Let's begin with a leucine. It sits at the end of a helix in our target, a WHG domain-containing protein from Sphaerotilaceae, and our starting nanobody gathers its CDR2 around it.

Here is the target: GEAATLRSAANAFFGFYRENPRDLDLGFYLFQGLQPRGLTPQLNEQLNARLRAALAPAQRALAQLGLGERDALAEVTALFAHTVGLLLLSHTGRIRMFHQESQGLFDRYLDALVERALGRTQGAAR

And here is the nanobody: QVQLQESGGGLVQAGSSLRLACAATGSLSNLVRMGWYRQAPGKQRGMVAIIFNSGSTHYADSVKGRFTISRDNAKNTVYLQMNSLKPEDTATYYCHAVVRVYPDGLFDNVHYWGQGTQVTVSS

That leucine is target L118, numbering each chain sequentially rather than by an antibody scheme. Every structure and binding outcome here is computed; nothing was measured. Mutations are always in the binder, and the residues they touch belong to the target.

Our first candidate is R33V+F107Y. R33, in CDR1, hydrogen-bonds to the backbone of target L65, while F107, in CDR3, rests against A63, G68 and E69. Predicted binding deteriorates sharply versus the start. No reliable pose emerges, so we can only infer why: valine's side chain cannot make arginine's bond, though the tyrosine may share the blame.

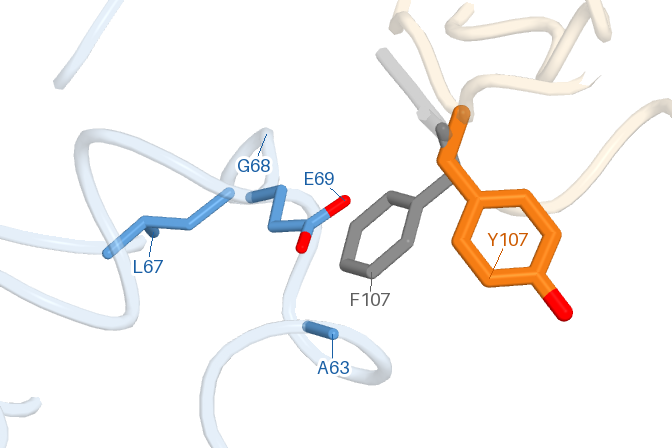
F107Y, laid onto the earlier pose, with the old side chain gray, the new one orange, and target A63, G68 and E69 blue. Each close-up shows one of several predicted models, with close polar atoms joined by dashes; the text follows the consensus of the predictions, so the two can differ.

R33K+R100K keeps both positive charges. R33 bonds to target L65, and R100, in CDR3, to the backbone of A63. The change badly hurts predicted binding, again leaving no trustworthy pose. Charge alone seems insufficient; lysine lacks arginine's broad, flat array of hydrogen-bond donors.

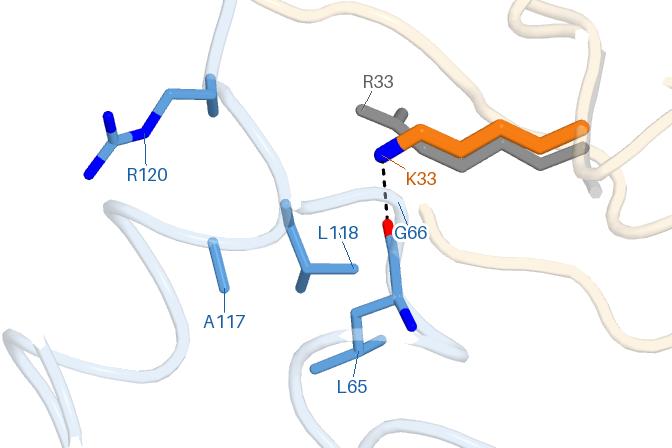
R33K beside target L65, G66 and L118.

Now take H58Y+V98L. H58, in CDR2, leans on target L118, and V98, in CDR3, grazes G66. What this does to modelled binding is improve it. Y58 reaches A3 and V114 as well as L118, and L98 settles against G66, although binder R100 loses its packing on A63. Either larger side chain may help by filling spare room. We carry both forward in the best design so far.

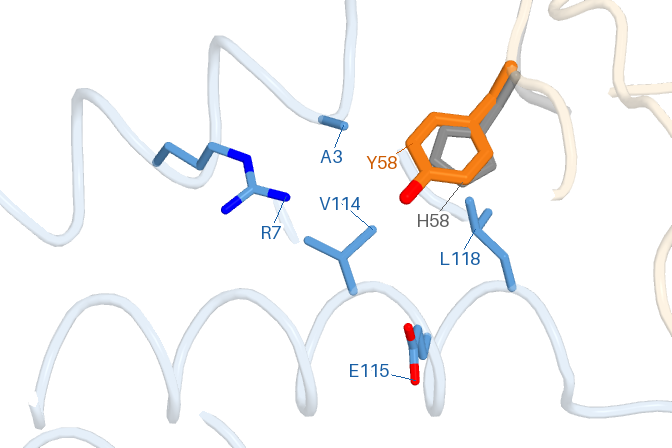
H58Y among target A3, V114 and L118.

In S54T+H111N, the CDR2 serine hydrogen-bonds to target E2, and the CDR3 histidine lies against T121. Afterward, the binder is expected to hold on about as tightly as the best design so far. Threonine keeps a hydroxyl and the E2 bond. N111 only skims the target's tail, perhaps offset by binder W113 meeting A125. We keep neither mutation.

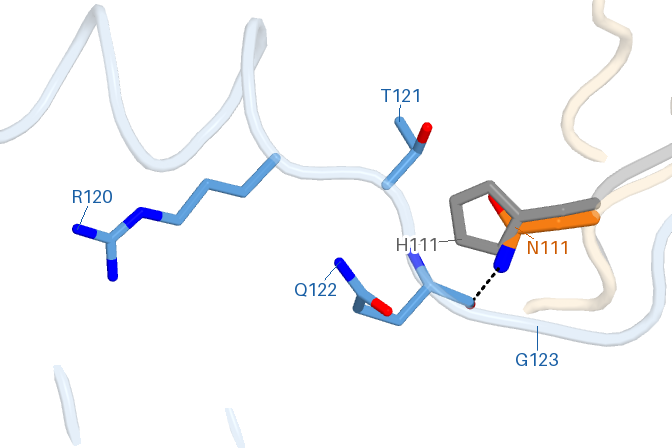
H111N near target T121 and Q122.

Next comes I50V+F52Y+R100L+L106V. In CDR2, I50 touches target L118, and F52 touches E2, L65 and L118. In CDR3, R100 bonds to A63 and L106 meets E69. Predicted affinity falls steeply. Y52 adds a bond to the L65 backbone and L100 finds G66, but both valines lose their packing. The pose shifts, and binder R33 and framework Y37 lose their bonds to the target backbone, probably outweighing the gains.

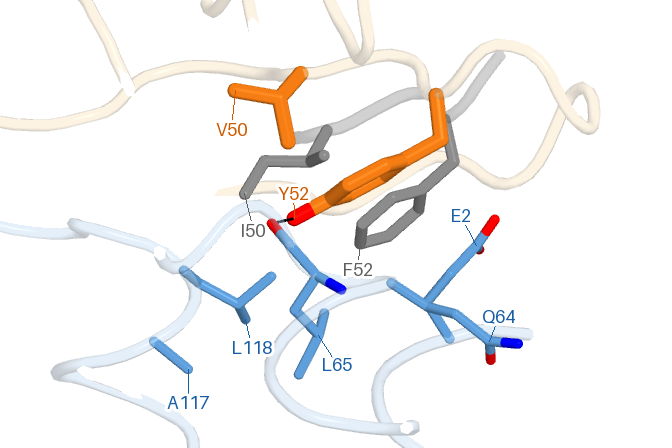
F52Y and I50V with target E2, L65 and L118.

Consider R33K+F52L+R100N+D108I. The arginines bond to target L65 and A63, F52 covers E2, L65 and L118, and CDR3's D108 brushes G68. Introducing these greatly decreases computed affinity. There is no dependable pose to read, though losing both arginines is a plausible cause.

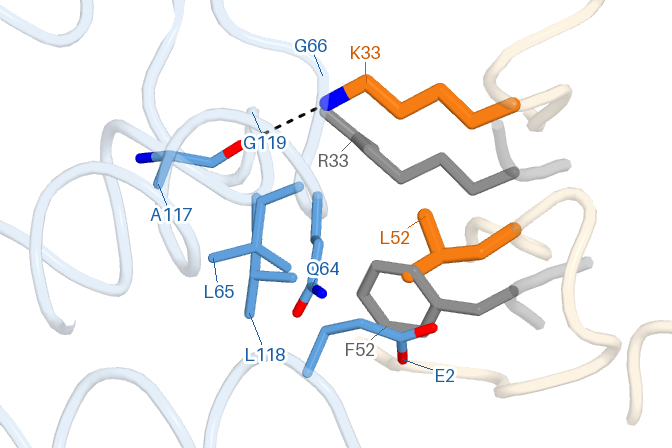
R33K and F52L near target E2, L65 and L118.

R100Y+F107W puts large rings into CDR3. R100 bonds to target A63; F107 packs there too, and its backbone bonds to E69. Predicted binding deteriorates severely versus the best design so far. Y100 still bonds to A63, and W107 still touches A63 and E69, but the E69 hydrogen bonds disappear. The extra bulk may pull the loop out of register.

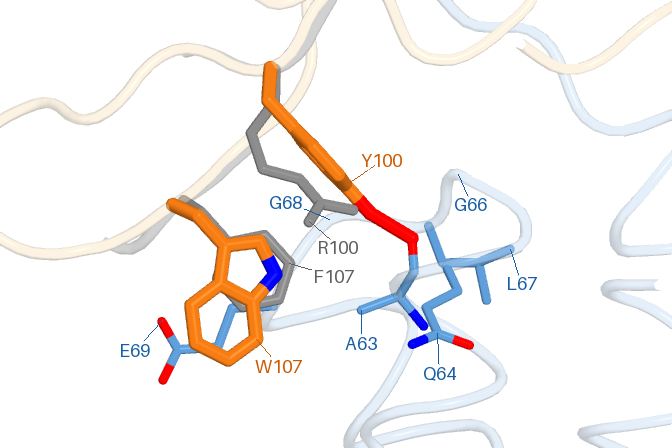
F107W and R100Y beside target A63, G68 and E69.

What about R100Q+H111L, where R100 bonds to target A63 and H111 rests on T121? The change hurts modelled binding considerably. Both replacements make only glancing contact, and binder F107 loses a bond to E69. Glutamine can donate hydrogen bonds, but may be too short here.

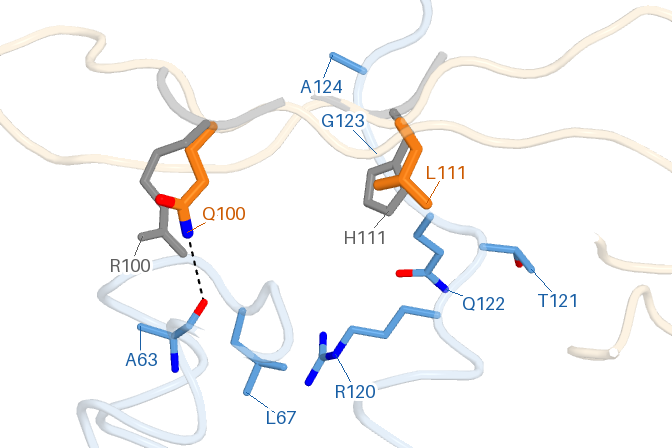
H111L and R100Q with target A63, L67 and T121.

R33Y+F52Y+S54P+H111R spans all three CDRs: R33 and F52 meet target L65, S54 bonds to E2, and H111 touches T121. Its predicted effect on binding is to reduce it drastically. Without a credible pose we cannot apportion blame, but R33 is replaced again, and proline has no hydroxyl for E2.

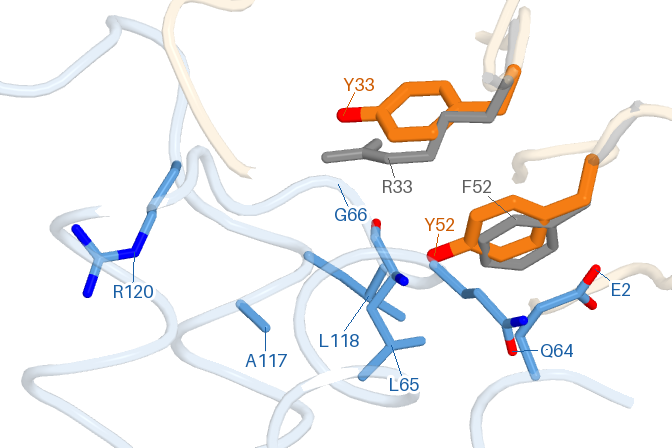
F52Y and R33Y, laid onto the earlier pose, near target E2, L65 and L118.

P103V+L106I+F107S+N109V stays within CDR3. P103 has no lasting contact, L106 touches target E69, F107 covers A63, G68 and E69, and N109 bonds to the G66 backbone. Afterward, the binder is predicted to hold on more tightly than the best design so far.

I106 now spans E69 and R70. S107 gives up the ring's packing yet keeps the backbone bonds to E69, suggesting that the main chain matters most here. V103 remains clear of the target, V109 loses the G66 bond, and binder H111 gains one to the Q122 backbone. No single mutation can claim the credit, and all four go forward.

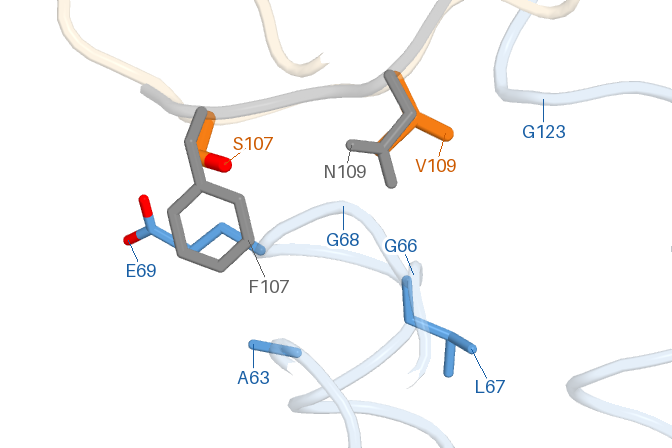
F107S and N109V beside target G66, G68 and E69.

On that background we try R100L+H111I. R100 now bonds to the backbone of target A63 and L67, and H111 to that of Q122 and G123. Expected affinity decreases sharply. I111 still lies along the tail, while L100 scarcely reaches L67. Neither side chain can hydrogen-bond, which likely explains the cost.

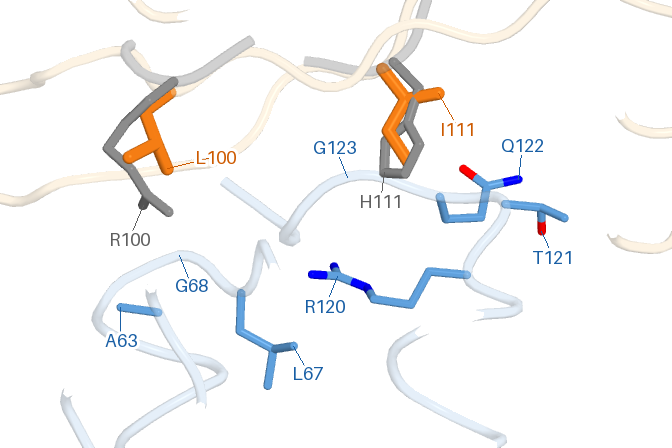
H111I and R100L with target A63, L67, Q122 and G123.

In R33N+Y58F+L98I+D108G, R33 bonds to target L65, Y58 covers A3, V114 and L118, L98 meets G66, and D108 grazes G68. Introducing these greatly lowers predicted affinity. As with every R33 replacement we have seen, the pose becomes uncertain, so we learn little about Y58's hydroxyl.

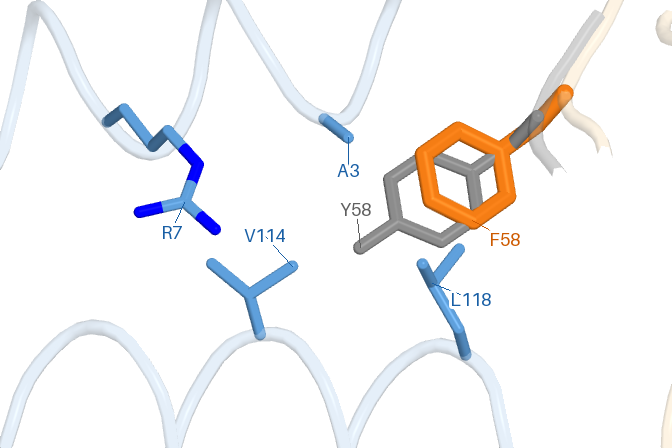
Y58F among target A3, V114 and L118.

F52Y+S56Y takes us to CDR2, where F52 sits against target E2 and L65, and S56 bonds to E2. Computed binding deteriorates versus the best design so far. Y52 again bonds to the L65 backbone, but Y56 trades the E2 bond for contact with G1, and binder Y58 leaves V114. The larger rings may unsettle their neighbours.

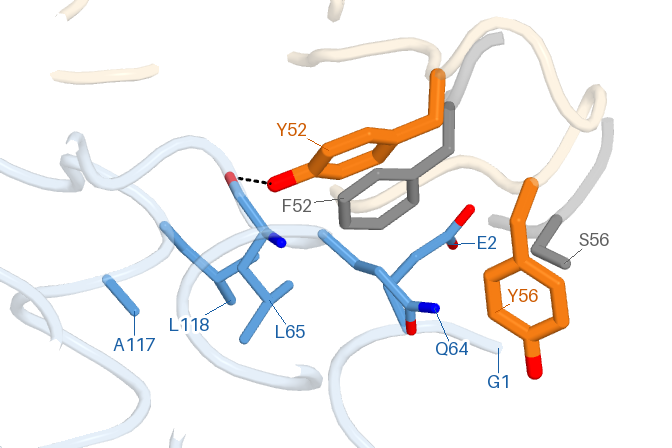
F52Y and S56Y near target G1, E2 and L65.

S54D+D108N moves a negative charge. S54 bonds to target E2, while D108 just brushes G68. The change hurts predicted binding. N108 brushes G68 as before, but D54 puts an acid beside E2, and both CDR2 bonds to that glutamate vanish. Repulsion is the likely reason.

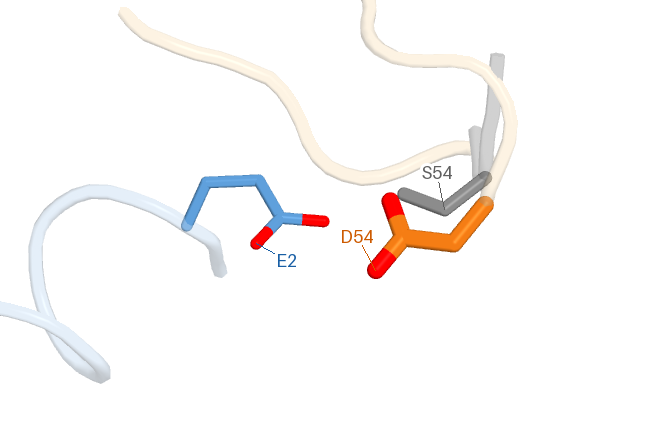
S54D beside target E2.

Now V32G+F52L+R100K+D108A. V32, in CDR1, skims target Q64 and G66, F52 meets E2 and L65, R100 bonds to A63 and L67, and D108 grazes G68. What this does to modelled binding is reduce it severely. L52 and A108 keep those partners, but G32 and K100 make no stable contact, and the pose moves. Lysine again appears a poor substitute for arginine, though it isn't tested alone.

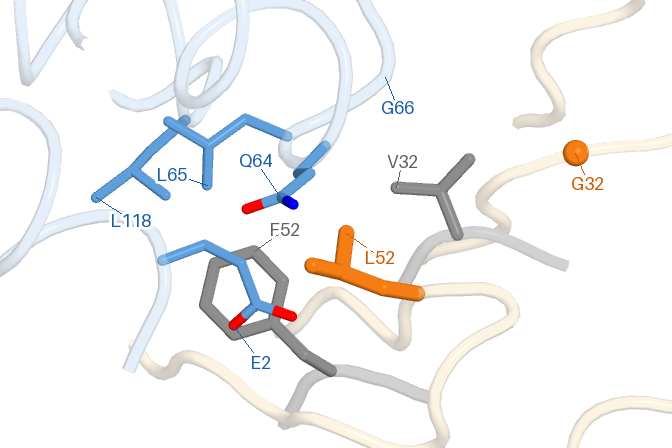
F52L and V32G with target E2, Q64, L65 and G66.

With F52M+L98R, we replace the ring on target E2 and L65 and the leucine on G66. The binder is expected to hold on more loosely than the best design so far. M52 keeps both partners and R98 bonds to the G66 backbone, but binder I50 and Y37 let go of L118, and Y58 of V114. New polar contacts apparently fail to repay those losses.

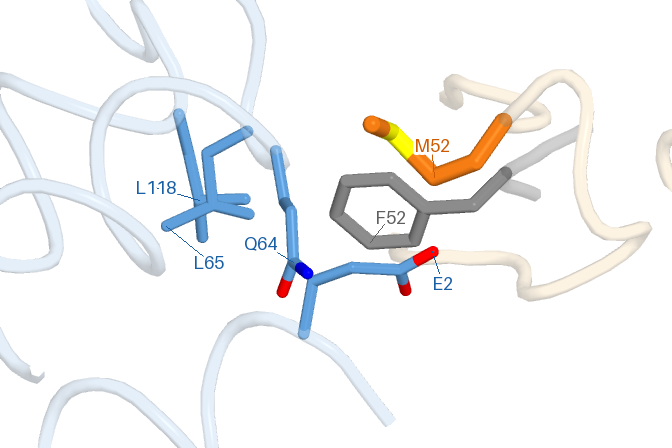
F52M near target E2, L65 and L118.

The overall best therefore carries H58Y+V98L+P103V+L106I+F107S+N109V, and is predicted, with a confident interface, to bind far better than the start.

Here is its sequence: QVQLQESGGGLVQAGSSLRLACAATGSLSNLVRMGWYRQAPGKQRGMVAIIFNSGSTYYADSVKGRFTISRDNAKNTVYLQMNSLKPEDTATYYCHALVRVYVDGISDVVHYWGQGTQVTVSS

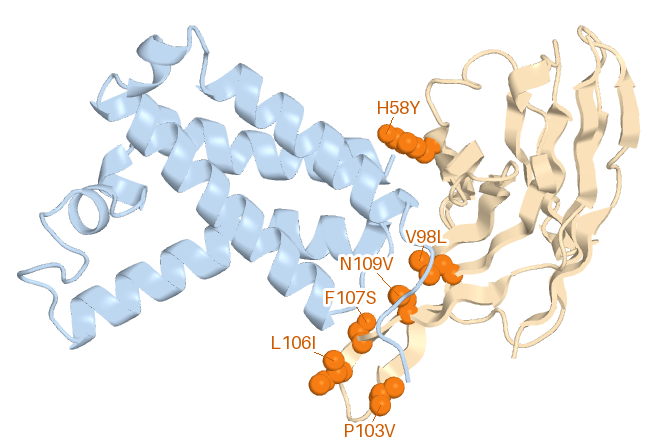
The final complex, with the target pale blue, the binder pale orange, and side chains that differ from the start as orange spheres.

So what does this target want? Since mutations always came in groups, each preference is an inference. The predictions favor hydrogen bonds to its exposed backbone: arginine at binder position 33 for target L65, arginine at 100 for A63 and L67, and histidine at 111 for Q122 and G123, though asparagine was tolerated there earlier.

Around target L118 and L65, they favor a snug patch of binder I50, F52 and Y58, with Y37 bonding alongside and L98 against target G66. Target E2 suits small hydroxyl side chains at binder positions 54 and 56. Target E69 suits a branched hydrophobic residue at 106 and backbone bonds from 107, where serine is enough.

The predictions argue against replacing either arginine, even with lysine, against placing an acid beside target E2, and against adding bulk that costs existing hydrogen bonds.